Improving a minibinder against an oyster C-type lectin

The target is a C-type lectin domain-containing protein from Ostreidae.

Target sequence: MIFILFAVSLFQAVTPQSECPHGWTRRDSSCYLFVTHVANDWTESEFFCRLLHSNLAEIETQEEGTFLQSQARIHTHENRDSHGFWIGGTDAVEEGKWIWITSGHSFTYSHWAPGFPDDYHGNEDCLELFKDERFLWNDEKCDHRMSFICELSLVESAGSLVIGK

Starting binder: MLEKLLEDLKKAETFEEKHEASEKAFEYIVKNIKDLEEIEEKFQEVLEILEKSKEIDAQIAYVHFIIESMKLLRKLEEKEKKEQ

Predicted starting complex, target first:
Amino acid sequence: MIFILFAVSLFQAVTPQSECPHGWTRRDSSCYLFVTHVANDWTESEFFCRLLHSNLAEIETQEEGTFLQSQARIHTHENRDSHGFWIGGTDAVEEGKWIWITSGHSFTYSHWAPGFPDDYHGNEDCLELFKDERFLWNDEKCDHRMSFICELSLVESAGSLVIGK
Amino acid sequence: MLEKLLEDLKKAETFEEKHEASEKAFEYIVKNIKDLEEIEEKFQEVLEILEKSKEIDAQIAYVHFIIESMKLLRKLEEKEKKEQ
Repeated sequence: MIFILFAVSLFQAVTPQSECPHGWTRRDSSCYLFVTHVANDWTESEFFCRLLHSNLAEIETQEEGTFLQSQARIHTHENRDSHGFWIGGTDAVEEGKWIWITSGHSFTYSHWAPGFPDDYHGNEDCLELFKDERFLWNDEKCDHRMSFICELSLVESAGSLVIGK
Repeated sequence: MLEKLLEDLKKAETFEEKHEASEKAFEYIVKNIKDLEEIEEKFQEVLEILEKSKEIDAQIAYVHFIIESMKLLRKLEEKEKKEQ
């Protein structure tokens, strides 16, 4: 499987970084990449971010949430057909219990769009910043293809984060 | 035709240009080549062009191309099992 070998060899772990890679937007000690010109389902988006030594974005504070909401409004102009941006929240592990997939933490901060999450979420188990609700939070079908946000931390060891965290 | 698409990819400067050129090359290869080993060889040619550029736009296009290639290979492998 030549393709698998090339993917691993090109995106192997790198040394810890003190500044964001080119093309990433910094906030505090995190770097964010808004991936707007490809559309992936939630799982493919997570894997995409991991190949870039990162993860789907996780929002743990209001300050982070407000920042990403404002950046999403800017970046959505790069792909106006996208429903929103995937981020790393899910309740697929335990129905009705939302967690951040990378950290494993339950949500301590949330900013759900009015009326969300809905009680009918047997098949809407993934979290997006929803374009039509000013990028407030919405639960959505995980197989829906849309833009997404990758996040990496500047102080983490990159050596341990090759695929899967 | 593929050679022109690869030349367009080499000349691409923005993400949109890189993505469009690589996507067109992917579609051409899938539509026109039946042999799995030849498909992998041509996919490798696309990946080598994208790898030479260190820009984030090329890295995004490269990762996307890998993901779509893996999906195709998985689909073809499953089809072969069904026909057995």

All structures and changes in binding described here are computed predictions, not laboratory measurements.

Problem: The first candidate is E16I/I66T/M70Q. Binder M70 rests on target F47, I66 grazes target A7, and E16 has no lasting contact. Is it predicted to bind more tightly or more loosely than the start?

Solution: More loosely, so the start remains the working design. The candidate cannot be placed reliably on the target. Making two nonpolar side chains on helix 4 polar may weaken its binding face, though no swap is tested alone.

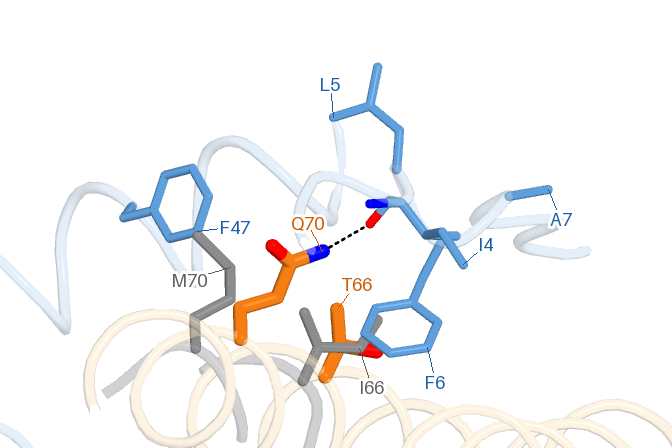
M70Q and I66T are shown near target F6, A7 and F47, with old side chains gray, new ones orange and target residues blue. Throughout, dashed lines are the polar contacts of just the one model drawn; some don't hold up in repeat predictions, and the text doesn't count them.

Problem: In K54D/E77F, neither the binder's loop residue K54 nor E77 on helix 4 starts with a steady target contact. Is the pair a help, a hindrance or neither?

Solution: A predicted help, and this becomes the working design. Neither new residue settles against the target, and binder E68 now lies near the like-charged target E44, so the contacts do not explain the gain.

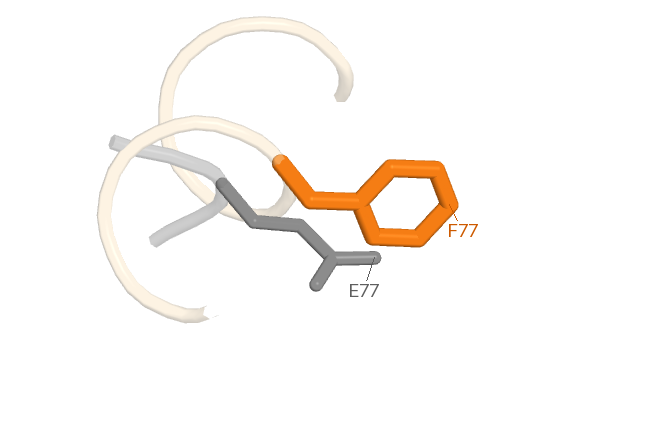
E77F is shown with no target residue close enough to draw.

Problem: Binder Q44 on helix 3 brushes target F3 and A7, while A58 on helix 4 just reaches target F11. What affinity change is expected for Q44N/A58Y?

Solution: A predicted decrease. N44 skims target I4, L5 and V8, and Y58 finds no steady partner. The binder shifts, bringing its L36 onto target M1 but taking its Q59 and Y62 off target F11. Which swap costs more is unclear.

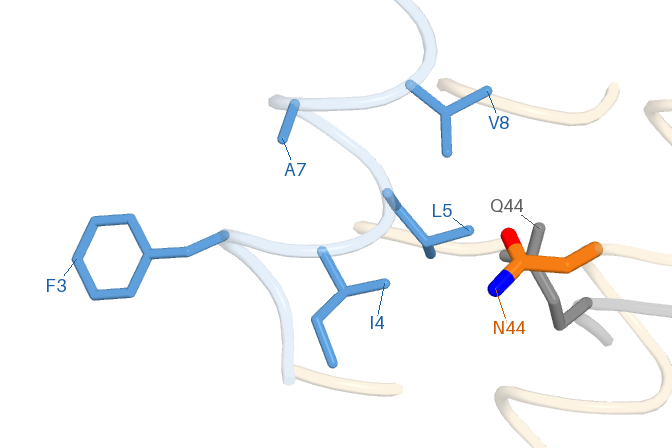
Q44N is shown with target F3, I4, L5, A7 and V8.

Problem: Binder E40 on helix 3 lies against target I2. K71 on helix 4 forms a salt bridge with target E44, close to the positive target R145. Does E40Y/K71N hold on as well as the working design?

Solution: No, its predicted hold is far weaker, and no dependable bound arrangement emerges. Short, neutral asparagine cannot keep the salt bridge, which is a plausible cause, although the tyrosine may also contribute.

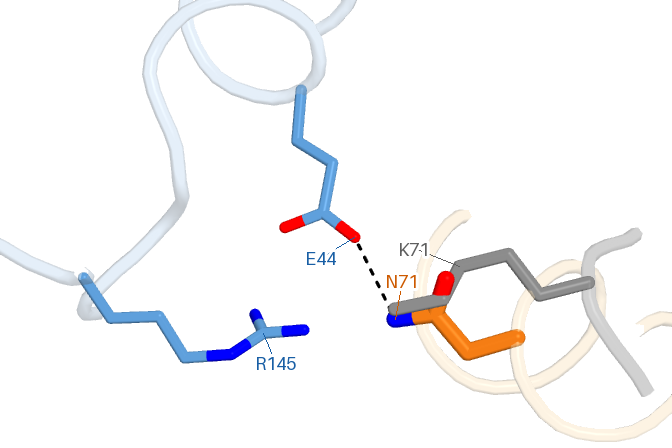
K71N is shown beside target E44 and R145.

Problem: Binder I67, midway along helix 4, sits against target F47 and F48. Does I67V leave binding intact?

Solution: No, it impairs predicted binding. V67 still meets both rings and also touches target E44, but binder Q59 and Y62 lose target F11. Valine is one carbon smaller and probably fills the space against this aromatic patch less well.

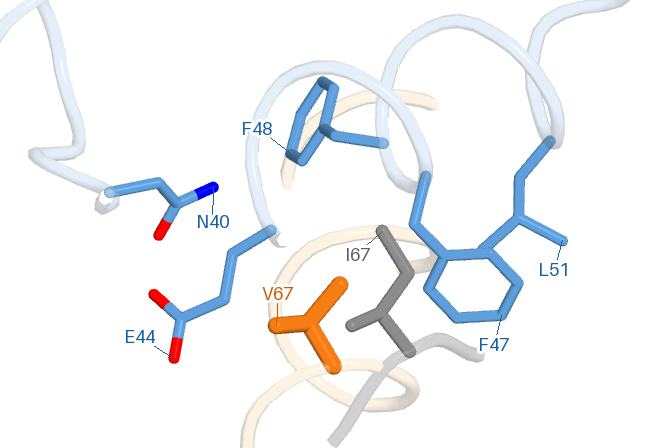
I67V is shown with target E44, F47 and F48.

Problem: Binder I60 on helix 4 also leans on target F48. True or false: I60V changes binding very little.

Solution: False; predicted binding deteriorates sharply, and the binder's position becomes uncertain. This lone swap removes just one carbon, suggesting that the fit against target F48 depends on isoleucine's full reach.

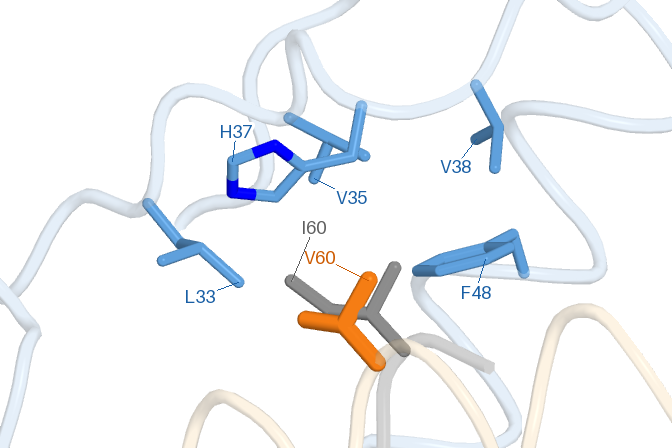
I60V is shown among target L33, V38 and F48.

Problem: E40F/Q44I alters helix 3, where binder E40 touches target I2 and Q44 lightly meets target F3 and A7. Does this candidate bind more tightly or more loosely?

Solution: Much more loosely, the prediction says, with no trustworthy placement from which to read contacts. Adding hydrophobic side chains near the target's greasy N-terminus is apparently not enough, and losing the glutamate may matter.

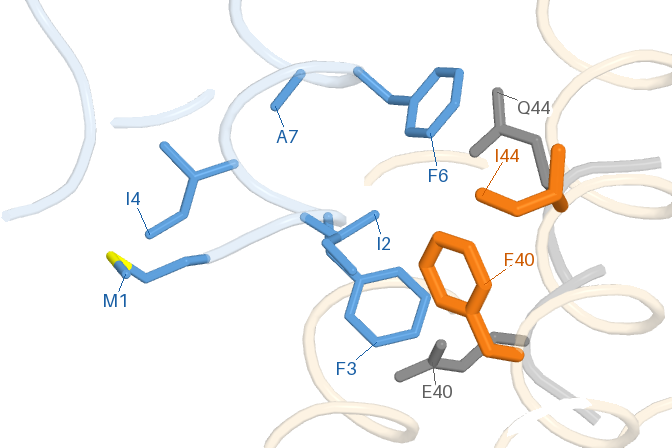
E40F and Q44I are shown near target I2, F3 and A7.

Problem: Binder F15 on helix 2 contacts target H37 and V38, loop residue I33 has no stable partner, and V63 on helix 4 meets target F48, L51 and L52. What is your verdict on F15W/I33V/V63A: help, hindrance or neither?

Solution: A help to computed binding, and all three swaps carry forward. The binder repositions, with W15 on target H37 and A63 on target F48 and L51, while V33 stays uninvolved. A smaller residue at 63 may let the helix seat better, but this candidate cannot apportion the credit. Binder Q59 and Y62 leave target F11 here too, so those contacts seem dispensable.

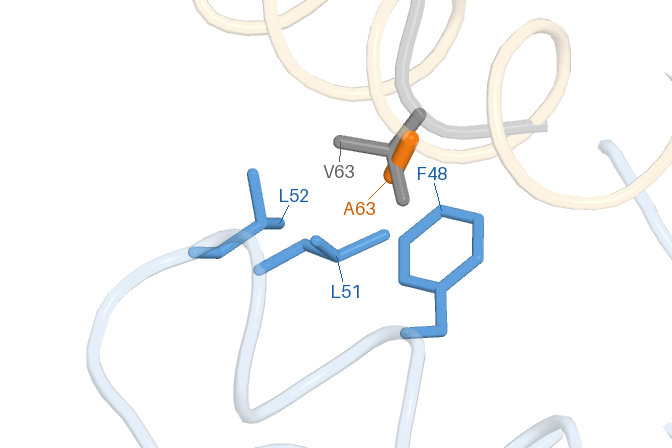
V63A is shown against target F48, L51 and L52.

Problem: Binder A63 now touches target F48 and L51, I67 touches target E44, F47 and F48, and M70 touches target F47. What is the expected affinity change for A63S/I67V/M70Q?

Solution: A large predicted decrease. All three positions keep their partners, while a shift brings binder I66 to target F47 and binder F77 to target I2. Touching is not the same as suiting: polar serine and glutamine probably match this oily surface poorly, and I67V is already unfavorable alone.

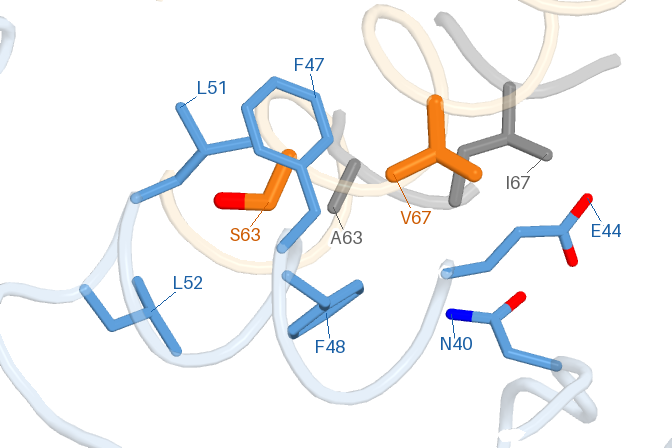
I67V and A63S are shown with target E44, F47, F48 and L51.

Problem: Along helix 4, binder I56 rests on target L33, I60 on target F48, and I67 on target E44, F47 and F48. Does I56L/I60Y/I67F hold the target as well as before?

Solution: No, it is predicted to hold far less well, with no convincing docked position. Two added aromatic rings may crowd target F48, although the leucine's share is unknown.

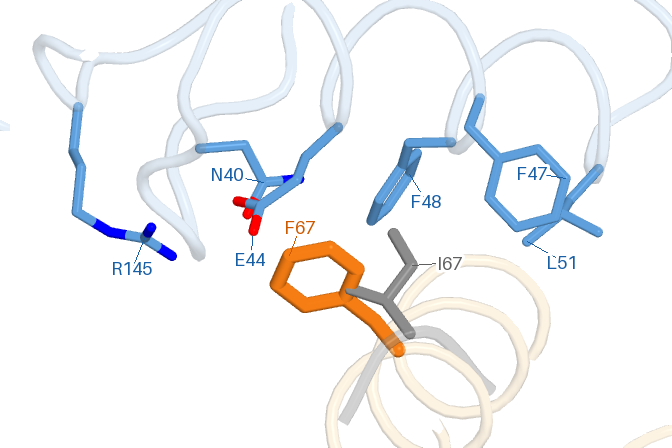
I67F is shown near target E44, F47 and F48, with the candidate laid onto the earlier design's pose.

Problem: Binder I60 and A63 share target F48, A63 also meets target L51, and K71 pairs with target E44. Does I60V/A63L/K71R leave binding intact?

Solution: No, modelled binding is badly impaired and the complex is unresolved. I60V could account for that by itself. Leucine may also be too bulky at 63, and arginine cannot be judged in such company.

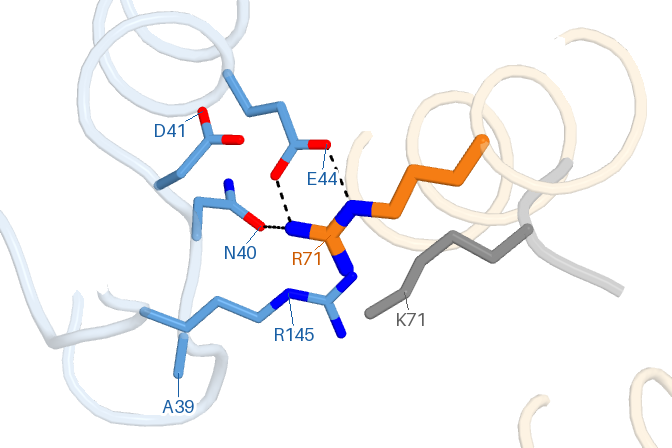
K71R is shown near target D41, E44 and R145.

Problem: Binder H64 on helix 4 lies on target V38, between I60 on target F48 and I67 on target E44, F47 and F48. True or false: I60T/H64S/I67V makes little difference to binding.

Solution: False; computed binding falls steeply, leaving no reliable picture of the contacts. All three side chains shrink, which likely strips away much of the central packing.

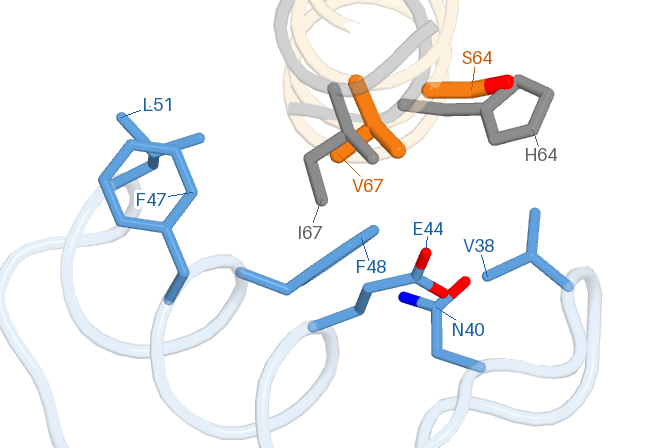
I67V and H64S are shown near target V38, F47 and F48, with the candidate superimposed on the earlier design's pose.

Problem: Binder I66 on helix 4 sits against target L51. Does I66Y bind more tightly or more loosely than the working design?

Solution: Far more tightly in the prediction, and the swap is kept. Y66 reaches both target F47 and L51. As the binder shifts, its I67 gains target L51 and its M70 leaves target F47. The broad ring probably covers this side of the hydrophobic patch better than isoleucine can.

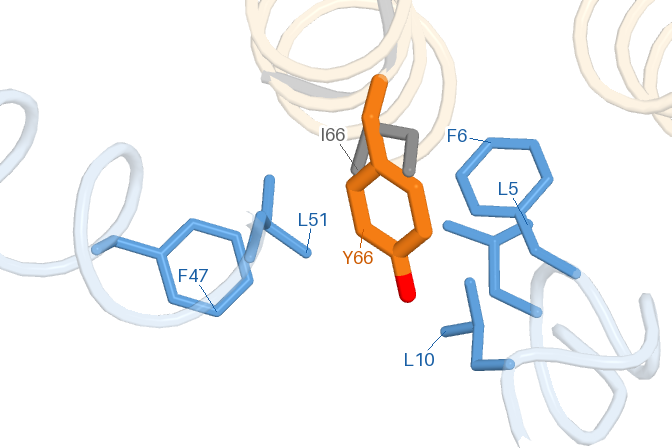
I66Y is shown with target L5, F47 and L51, with the old binder laid onto the new pose.

Problem: Binder A63 now nestles against target F48, L51 and L52. Is A63V, which restores the starting residue, a help, a hindrance or neither?

Solution: A major hindrance to predicted binding. V63 meets the same residues, while binder E40 gains target I2, F77 gains target F3, and E68 approaches the like-charged target E44. This single swap shows that alanine is preferred, at least with Y66 present, perhaps because branched valine props the helix away from the surface.

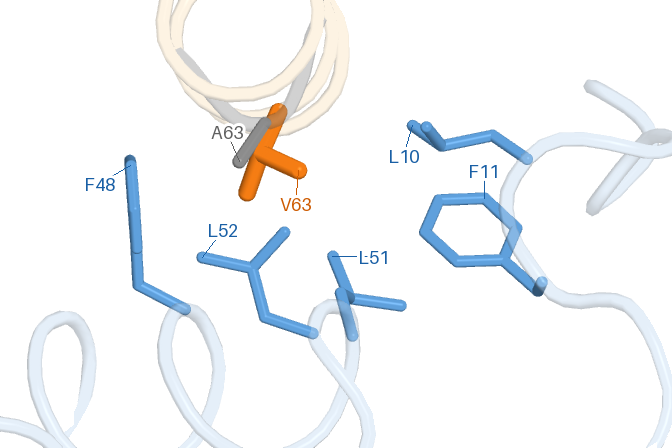
A63V is shown facing target F48, L51 and L52.

Problem: With binder A63 on target F48, L51 and L52, and binder M70 now on target L5 and F6, what affinity change do you expect from A63R/M70F?

Solution: A large computed decrease, with no credible bound position. Long, charged arginine seems ill suited to a snug nonpolar site, though the phenylalanine's effect cannot be separated out.

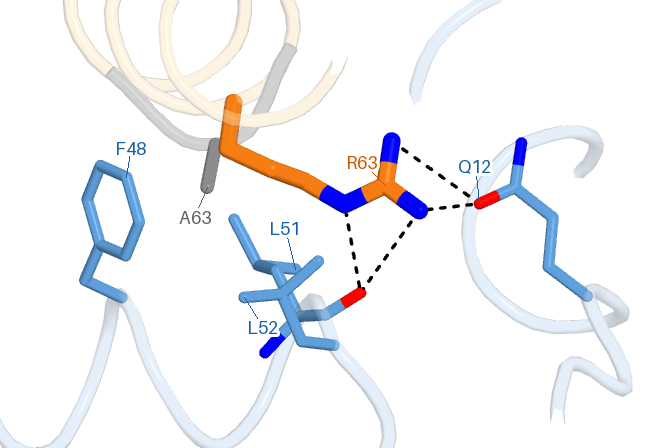
A63R is shown with target Q12, F48, L51 and L52.

Problem: Binder Q44 currently has no persistent contact, and I56, at the start of helix 4, touches target L33. Does Q44I/I56V hold on as well as the working design?

Solution: Yes, it is predicted to hold even better, and both swaps are adopted. I44 meets target I4, and V56 touches target G23 as well as L33. Binder E40 gains hydrogen bonds to the backbone of target I4 and L5, and binder M70 regains target F47. Either swap could be responsible. The hydrogen bonds hint at why Q44I fares poorly alongside E40F, whose ring cannot make such bonds.

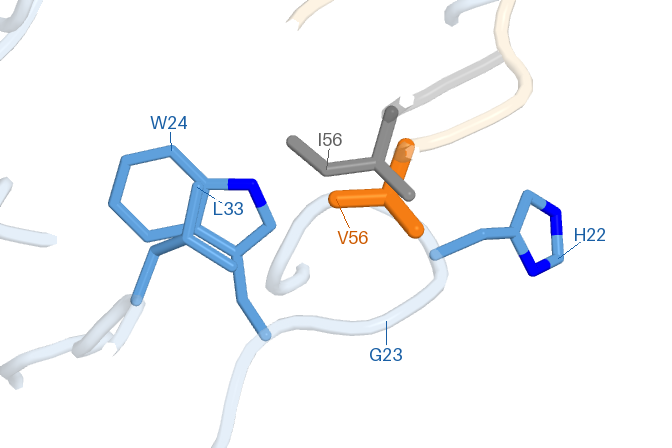
I56V is shown with target H22, G23, W24 and L33.

Problem: Binder E55 in a loop and D57 on helix 4 have no regular target partners, while F77 rests on target F3. Does E55S/D57N/F77E leave binding intact?

Solution: No, predicted binding suffers, and the working design stands. S55 and N57 make no steady contact, E77 lies against target I2, and binder E40 loses its packing against target I4. Giving up an aromatic pairing may be the cost, though the other swaps could act indirectly.

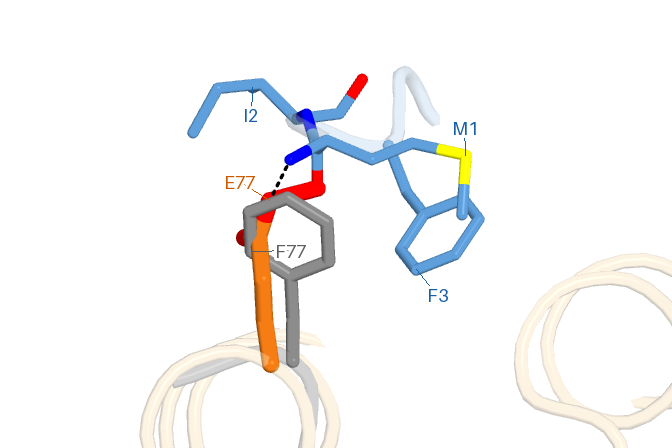
F77E is shown near target M1, I2 and F3.

The best design overall carries F15W/I33V/Q44I/K54D/I56V/V63A/I66Y/E77F. It is predicted to bind far better than the start, with a confidently modelled interface.

Final binder: MLEKLLEDLKKAETWEEKHEASEKAFEYIVKNVKDLEEIEEKFIEVLEILEKSDEVDAQIAYAHFYIESMKLLRKLFEKEKKEQ

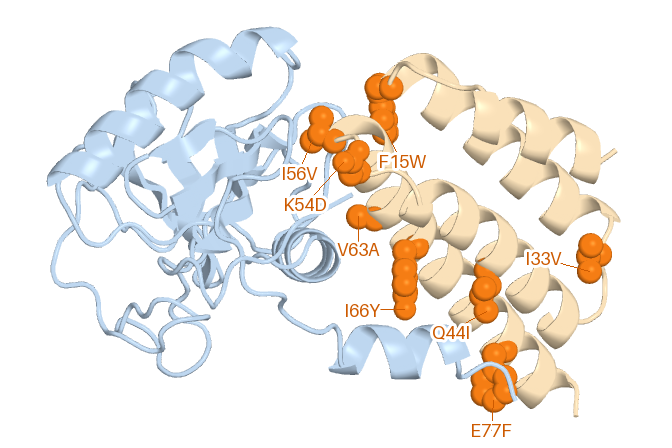
The whole final complex is shown with the target pale blue, the binder pale orange and side chains that differ from the start as orange spheres.

The predictions favor a closely fitted, largely nonpolar face on helix 4 over target F47, F48, L51 and L52. That means isoleucine at binder positions 60 and 67, a small alanine at 63, and tyrosine at 66, which in the final complex also hydrogen bonds to the backbone of target L5 and S9. These preferences have the firmest support because single swaps test each one.

Around that core, the favored design keeps binder K71 paired with target E44, M70 against target F6 and F47, H64 on target V38, W15 on target H37 and V38, and V56 on target G23 and L33. It holds the target's N-terminal stretch through hydrogen bonds from binder E40 and nonpolar contacts from binder I44 and F77. These choices are less certain, since they are only tested in combinations.

The predictions argue against shortening binder I60 or I67 and against enlarging A63. More tentatively, they discourage aromatic bulk at binder positions 40, 60 and 67, polar replacements such as serine at 63, threonine at 66 or glutamine at 70, and loss of the positive charge at 71.